Mutations in a minibinder against bacterial Ribonuclease HII

The target was bacterial Ribonuclease HII: MKRRLRKRHKRPCRRRLLLHENRLNRLGYFRIAGVDEAGCGPLAGPVVAAAVILKKRHFKEEINDSKQLSPEKRLRAYREIIKNAVFGVGIVDEKIIDEINIHAATIKAMELALSNLGVLPDYILIDGRVKLKSASPTEAIVMGDSKSLSIAAASIIAKVTRDNLMINYDLAYPRYGFARHKGYATKAHKLALKNHGPSPIHRFSFQPVKDSILY

The starting binder, 70 residues long, was: ERLEIEAKLELAEDGSIIEAELKVRKPGGEPVVKNLPVMQFSVDEDGVTTARLVFVFDKKIRVLTLIFKN

Here is the predicted structure of the unmutated complex.
């Protein structure tokens, strides 16, 4: 239902995904890293962040908020991005999430992603309201994955990476439906928790997981 | 514990990794085939590629680092 709304943005709004990058270019910044994460809400598995510095401004595939792309379009965009960008991925597992909470784990994943770039960006655009410690200037952009091409590219890399890990976890823990719901709290996932209890990769600090513990 | 890994890489003309297929097993065990996204990829000034692949094996997230010259 919500996917049909198309967020009420006009088609030209997608062409404005370079507005922040263009602004920063005029201010003398060229190695601009976009940062985003996937997997804050799920009951299981890691949080994944990506950092991306684009090597070109025009892409054949649609690069947009990863949630707005079909899985097939997202994979095509992913393949074009990794060929035409410098990127790094940071992964923080469910055990660390339980130790330091999801907010701190997300920041840690973003720091690891930036560390894994292999080059120093001269400016960092971050999705949401997150503040990171960095030698480079940082700027948080609320809903940045719909406003910055660099952040949108990062959202795609993070989503594809995390989805692949959850598909692989479905092979290891087949009773929960991870390949379908990617660990999110769907009706099917909650039923599996009720029937089988939590797996070792569930986030035990999350309330629905605590509620599922059987005697 | 040691893992045995066989990797097949599909490379673009510029030497970047498009896709990786891994066969991963414990010694004496059944191999499991994985298709994996590339976690990180870089080429240094000498043309040496470093690629990091992330996958799940034996219920754990694993990172494989490949270092090669094309």
């Amino acid at each position: 239902m919500k996917r049909r709304l198309r967020k009420r943005h006009k088609r030209p709004c997608r062409r404005r995904l370079l507005l922040h990058e263009n602004r920063l270019n005029r201010l003398g910044y060229f190695r601009i890293a976009g940062v985003d994460e996937a997997g804050c809400g799920p009951l299981a598995g890691p949080v994944v962040a990506a950092a991306v510095i684009l090597k070109k401004r025009h892409f054949k595939e649609e690069i947009n908020d990863s949630k707005q792309l079909s899985p097939e379009k997202r994979l095509r965009a992913y393949r074009e991005i990794i060929k035409n960008a410098v990127f790094g991925v940071g992964i923080v597992d469910e055990k660390i999430i339980d130790e330091i909470n999801i907010h701190a784990a997300t920041i840690k994943a973003m720091e690891l992603a930036l560390s894994n770039l292999g080059v120093l960006p001269d400016y960092i655009l971050i999705d949401g309201r997150v503040k990171l410690k960095s030698a480079s200037p940082t700027e948080a952009i609320v809903m940045g994955d719909s406003k910055s091409l660099s952040i949108a590219a990062a959202s795609i890399i993070a989503k594809v990476t995390r989805d692949n890990l959850m598909i692989n976890y479905d092979l290891a823990y087949p009773r929960y439906g991870f390949a379908r719901h990617k660990g999110y709290a769907t009706k099917a996932h909650k039923l599996a928790l009720k029937n089988h209890g939590p797996s070792p990769i569930h986030r035990f600090s999350f309330q629905p997981v605590k509620d599922s513990i059987l005697y | 514990e040691r893992l045995e890994i066989e990797a097949k890489l599909e490379l673009a003309e510029d030497g970047s990794i498009i896709e990786a297929e891994l066969k991963v097993r414990k010694p004496g065990g059944e191999p499991v085939v994985k298709n994996l996204p590339v976690m990180q990829f870089s080429v240094d000034e000498d043309g040496v590629t470093t690629a990091r692949l992330v996958f799940v094996f034996d219920k754990k997230i694993r990172v494989l680092t490949l270092i090669f010259k094309n």

Nothing was measured at the bench; all structures and outcomes here are computed predictions.

1. The first mutant combined Q to N at position 40 with F to Q at position 41, both in binder strand 3, and was predicted to bind far better than the starting sequence. The shorter N40 still lay against target N116 and hydrogen-bonded to its backbone. F41 had only grazed target F87, whereas Q41 rested against it and hydrogen-bonded to the backbone of target I82. Binder I18 also met target R79, and binder V38 met target F87. An amide can make a bond that a phenyl ring cannot, which may have helped, but neither mutation was tested alone. This mutant became the parent sequence.

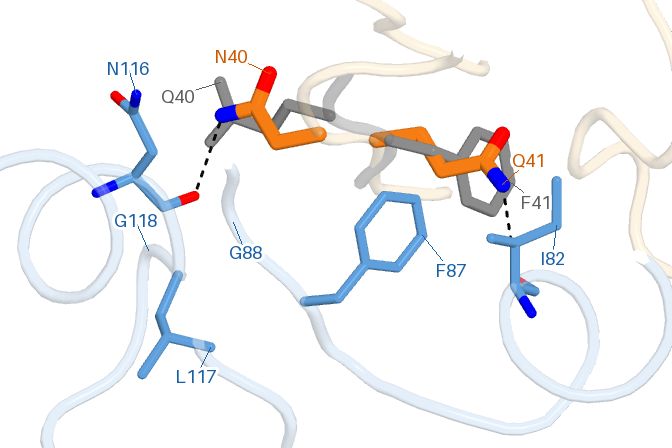
Q to N at position 40 and F to Q at position 41, with old side chains gray, new ones orange, and target residues, including I82, F87 and N116, blue. In every panel, a dashed line is a polar contact in that particular model; a bond that most other predictions lack is treated as absent in the text.

2. With K to L at position 34, in strand 3, the modelled complex was likely tighter than the parent's. The lysine had brushed target N168, and the leucine lightly touched both N168 and L171. Binder V54 gained contact with target L165, and binder V56 a backbone hydrogen bond to target N168. A nonpolar side chain here may have let the sheet settle against that target helix. The mutation was kept.

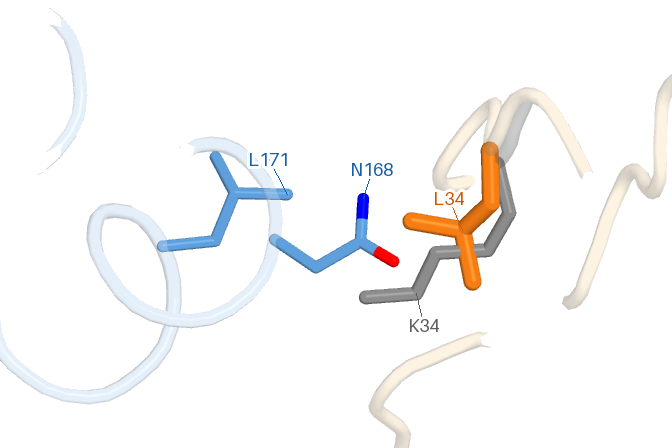
K to L at position 34, beside target N168 and L171.

3. Pairing N to D at position 35 with N to Q at position 40 gave a predicted loss of affinity. Both strand 3 positions held their hydrogen bonds, 35 through its backbone to target N164 and 40 to the backbone of target N116, while binder Q41 gained packing against target F87. These contacts did not explain the loss, which could have come from the new charge, the longer amide or both. The parent sequence stayed.

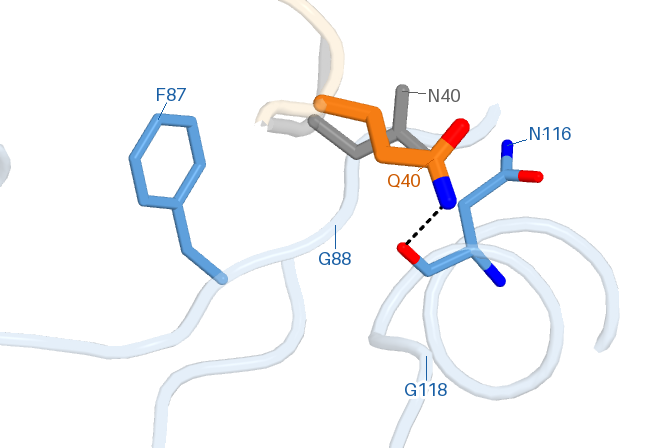
N to Q at position 40, near target F87, G88 and N116.

4. Next came K to F at position 59, in a binder loop, which was predicted to hurt binding. The lysine had leaned on target Y173. Phenylalanine touched both A172 and Y173 and made a backbone hydrogen bond to the latter, but the binder shifted. Despite some new contacts elsewhere, binder I18 left target R79, binder P37 left target N164, and binder V38 lost its backbone hydrogen bond to target Y78. Accommodating the ring probably cost more than it returned, and the mutant was dropped.

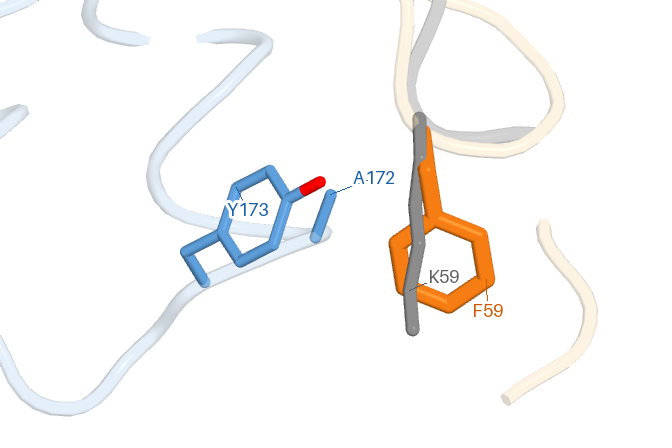
K to F at position 59, with target A172 and Y173.

5. M to T at position 39, in strand 3, appeared highly detrimental to predicted binding. Methionine had lain against target V89, with a hydrogen bond joining their backbones. Threonine kept the contact but lost the bond, and packing also disappeared between binder N40 and target N116 and between binder I61 and target P46. A short side chain that branches close to the backbone may have disturbed the pairing of the two strands. M39 was retained.

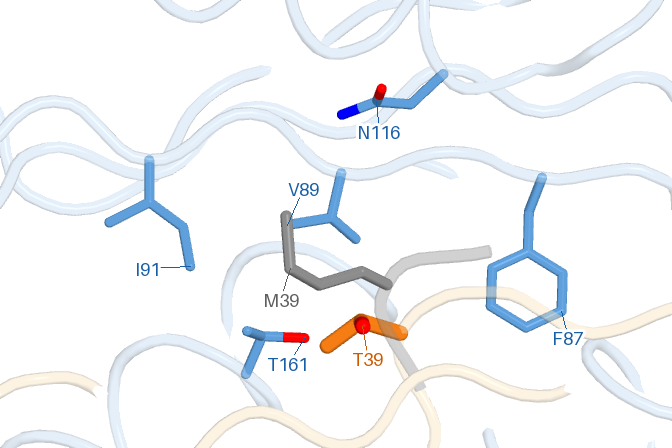
M to T at position 39, near target F87, V89 and I91.

6. The mutant with N to F at position 40 and I to E at position 61 was classed as strongly affinity-lowering in the prediction. F40 still touched target N116 but could not supply the amide's hydrogen bond. In strand 5, E61 gave up the isoleucine's contacts with target P46 and Y169 and put a negative charge near target D93. Binder I18 and P37 lost contacts too. The missing bond and the charge repulsion were both plausible causes, and neither mutation was kept.

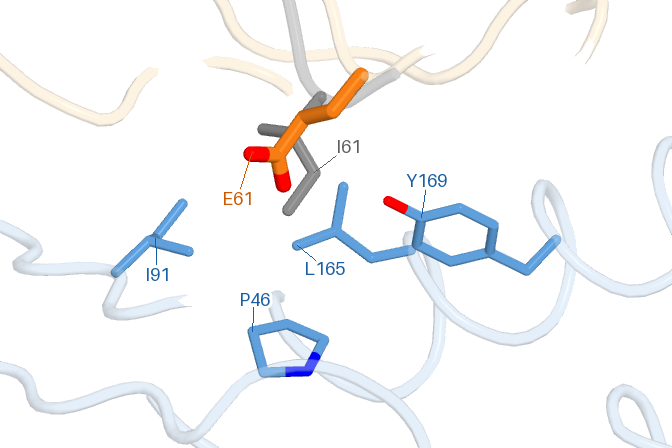
I to E at position 61, among target P46, I91, L165 and Y169.

7. P to M at position 37, in strand 3, was predicted to leave binding about unchanged. Proline had touched target T161 and N164, and the longer methionine also reached Y78 and V160. Binder E10 gained a salt bridge with target R79, while binder V38 lost its backbone hydrogen bond to target Y78. The gains and the loss may have cancelled, and the parent sequence stood.

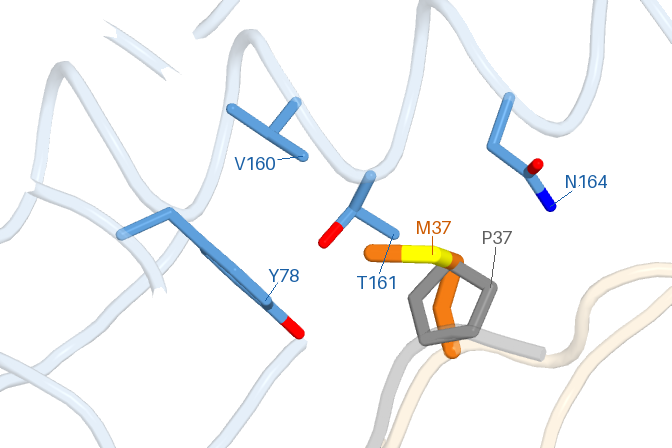
P to M at position 37, with target Y78, V160, T161 and N164.

8. With I to Y at position 61, the modelled complex was likely far looser than the parent's. Tyrosine traded the packing against target P46 and Y169 for I91 and D93, hydrogen-bonding to the I91 backbone and, through its own backbone, to Y169. The binder shifted, gaining contacts with target L171 while binder I18, P37 and V38 lost interactions with target R79, N164 and Y78, respectively. The ring was probably too bulky for the original arrangement, and I61 stayed.

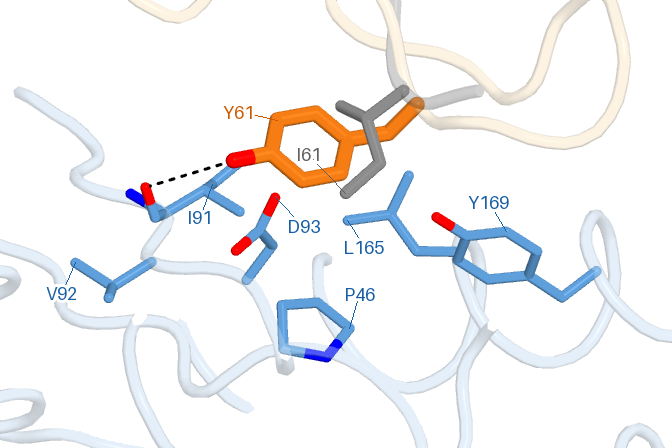
I to Y at position 61, among target P46, I91, D93 and Y169.

9. P to R at position 37 gave a predicted gain in affinity. Arginine kept the proline's contacts with target T161 and N164 and added Y78 and V160. The salt bridge from binder E10 to target R79 appeared, and the backbone bond from binder V38 to target Y78 went. Methionine had done all of this without benefit, so the contacts alone did not explain the gain. The charged tip may have mattered, though it formed no salt bridge. This mutant became the parent sequence.

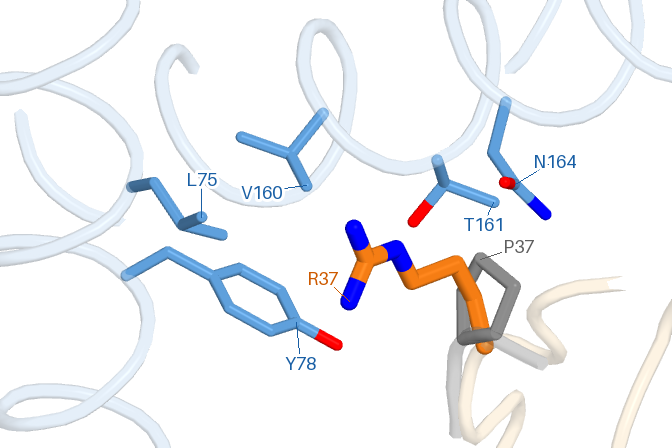
P to R at position 37, with target L75, Y78, V160, T161 and N164.

10. As for R to N at position 52, in strand 4, it made little difference to predicted binding. Arginine had hydrogen-bonded to target N116, while the shorter asparagine made no lasting contact with the target. Binder N40 picked up a further hydrogen bond to N116, which may have compensated. The parent kept R52.

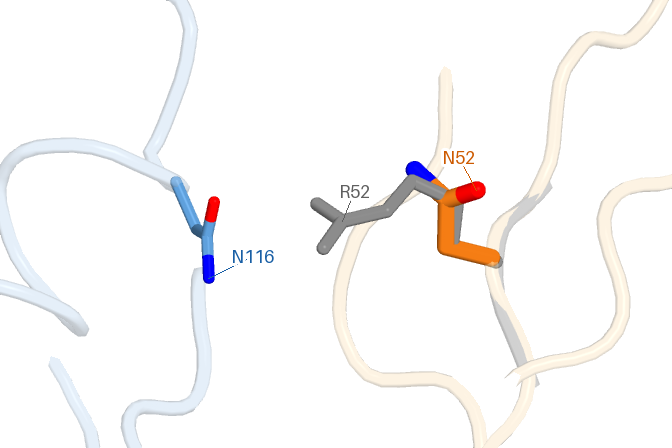
R to N at position 52, beside target N116.

11. N to L at position 35 appeared inconsequential for predicted binding. The binder's backbone hydrogen bond to target N164 survived, and leucine added some packing against the same residue. This position seemed to work mainly through its backbone, and the mutation was not carried forward.

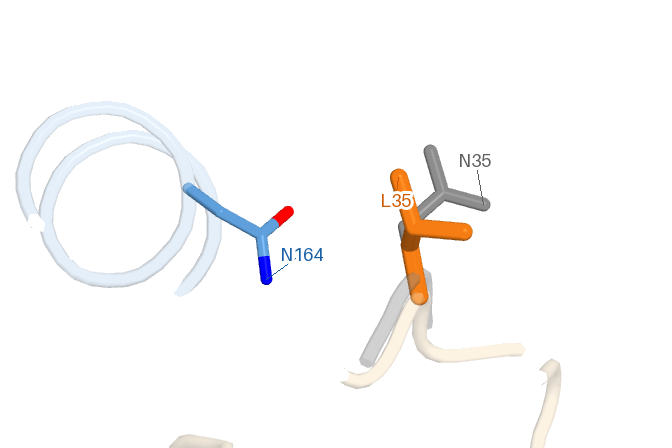
N to L at position 35, beside target N164.

12. The mutant with K to A at position 59 was computed to be affinity-preserving. Alanine still rested against target Y173, suggesting that the lysine's length and charge were dispensable. Taken with the phenylalanine result, this loop position seemed to tolerate trimming better than an aromatic ring. The parent sequence stayed.

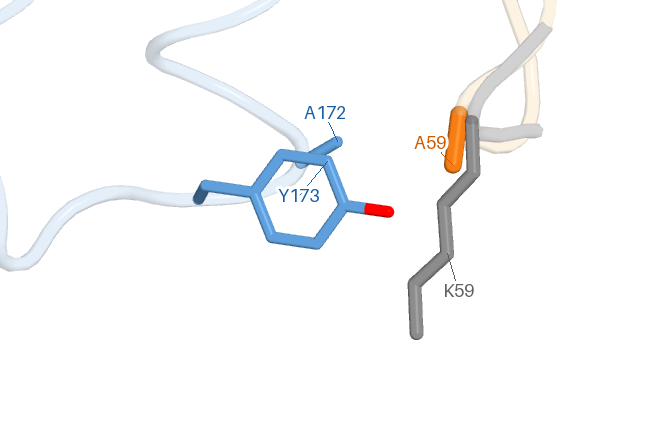
K to A at position 59, with target A172 and Y173.

13. L to R at position 36, in strand 3, was predicted to make a far poorer binder. Leucine had made only glancing contact with target N164. The mutant could not be placed reliably on the target, so there were no new contacts to interpret. A long, charged side chain may have been hard to fit beside that target helix. The mutant was dropped.

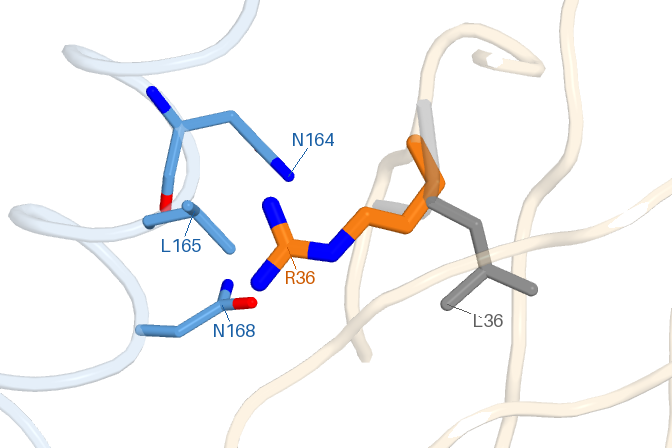
L to R at position 36, overlaid on the parent's pose, with target N164, L165 and N168.

14. With L to A at position 36, the modelled complex was likely tighter than the parent's. Alanine, like leucine, only grazed target N164, so the contacts offered no explanation. The order of the three side chains, alanine ahead of leucine and arginine far behind, suggested that a small residue sat more comfortably here. A36 joined the parent sequence.

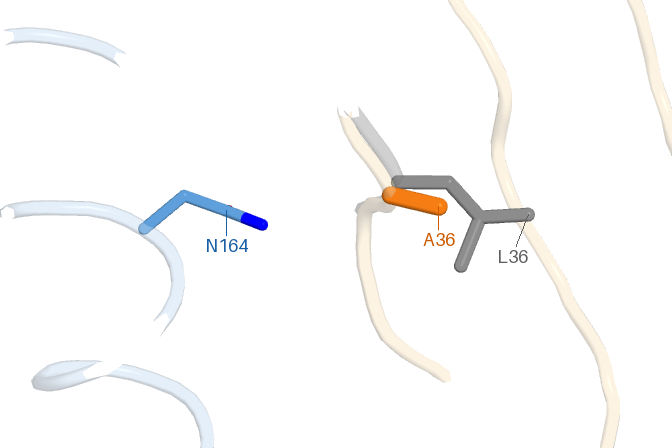
L to A at position 36, beside target N164.

15. M to L at position 39 gave a predicted affinity on a par with the parent's. Leucine preserved both the packing and the backbone pairing with target V89, and also reached target I91. Unlike threonine, it resembles methionine in size and hydrophobicity, which probably explained why it was tolerated. The parent kept M39.

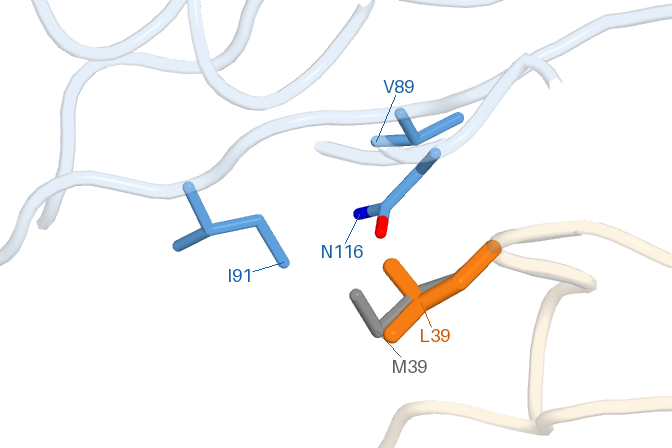
M to L at position 39, near target V89, I91 and N116.

16. Then there was I to Q at position 61, which hardly changed predicted binding. The isoleucine's packing against target P46 and Y169 gave way to light touches on I91, L165 and Y169, and binder V56 lost contact with target L165. Close hydrophobic packing at position 61 thus seemed optional, at least with a neutral, flexible replacement. The mutation was not adopted.

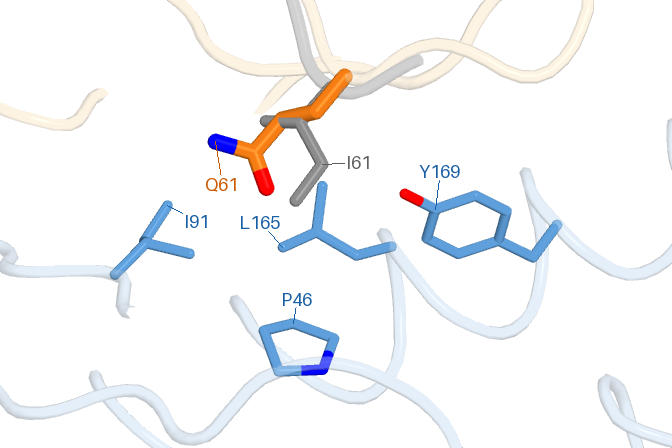
I to Q at position 61, among target P46, I91, L165 and Y169.

17. E to Q at position 19, in strand 2, appeared to matter little for predicted binding. Removing the charge reduced a salt bridge with target R79 to a faint contact. Binder E10 also paired with R79, which may have made the bridge from E19 redundant. The parent sequence stood.

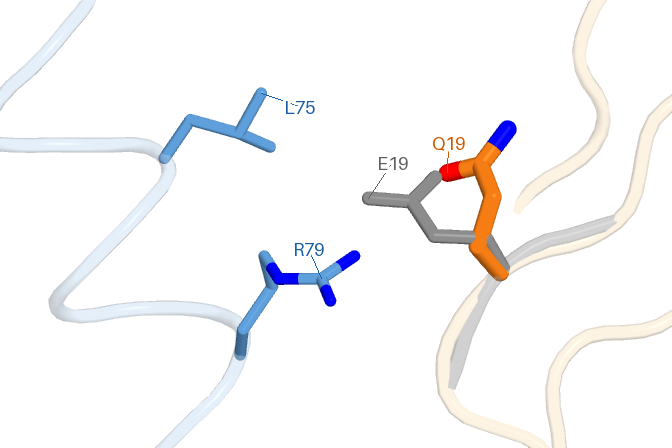
E to Q at position 19, near target L75 and R79.

The best design overall was mutant 14, predicted to bind far better than the start. It carried L34, A36, R37, N40 and Q41, all in strand 3: ERLEIEAKLELAEDGSIIEAELKVRKPGGEPVVLNARVMNQSVDEDGVTTARLVFVFDKKIRVLTLIFKN

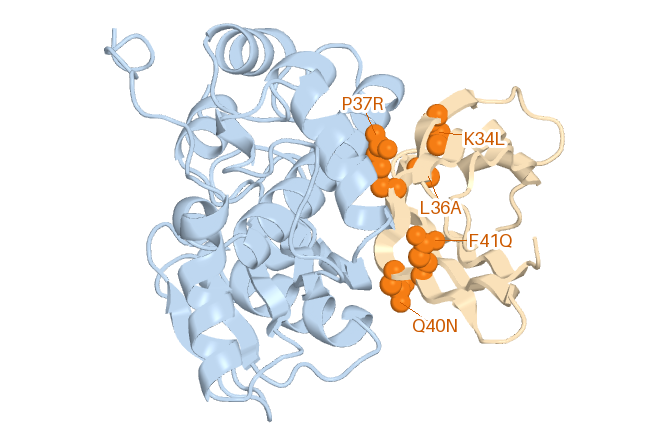
The whole final complex, with the target pale blue, the binder pale orange and the side chains that differ from the start as orange spheres.

For this target, the predictions favored an interface built around binder strand 3. Position 39 did best with methionine or leucine and its backbone paired with target V89. Along the target helix bearing N164 and N168, the preferences were leucine at binder position 34, a backbone hydrogen bond from 35, a small residue at 36 and arginine at 37. The amides N40 and Q41 were favored as a pair, although only N40, bonded to target N116, remained a clear contact in the final model. Binder V54 and V56, never mutated, provided hydrophobic contact across target I91, L165 and Y169, while binder E10, I18 and E19 engaged target R79.

There was room for glutamine at binder position 19 or 61, leucine at 35, asparagine at 52 or alanine at 59. The predictions argued against threonine at 39, arginine at 36, and the aromatic rings tried at 59 and 61, which added local contacts but displaced the binder. Binder D35 with Q40, and F40 with E61, were also disfavored, though only as pairs.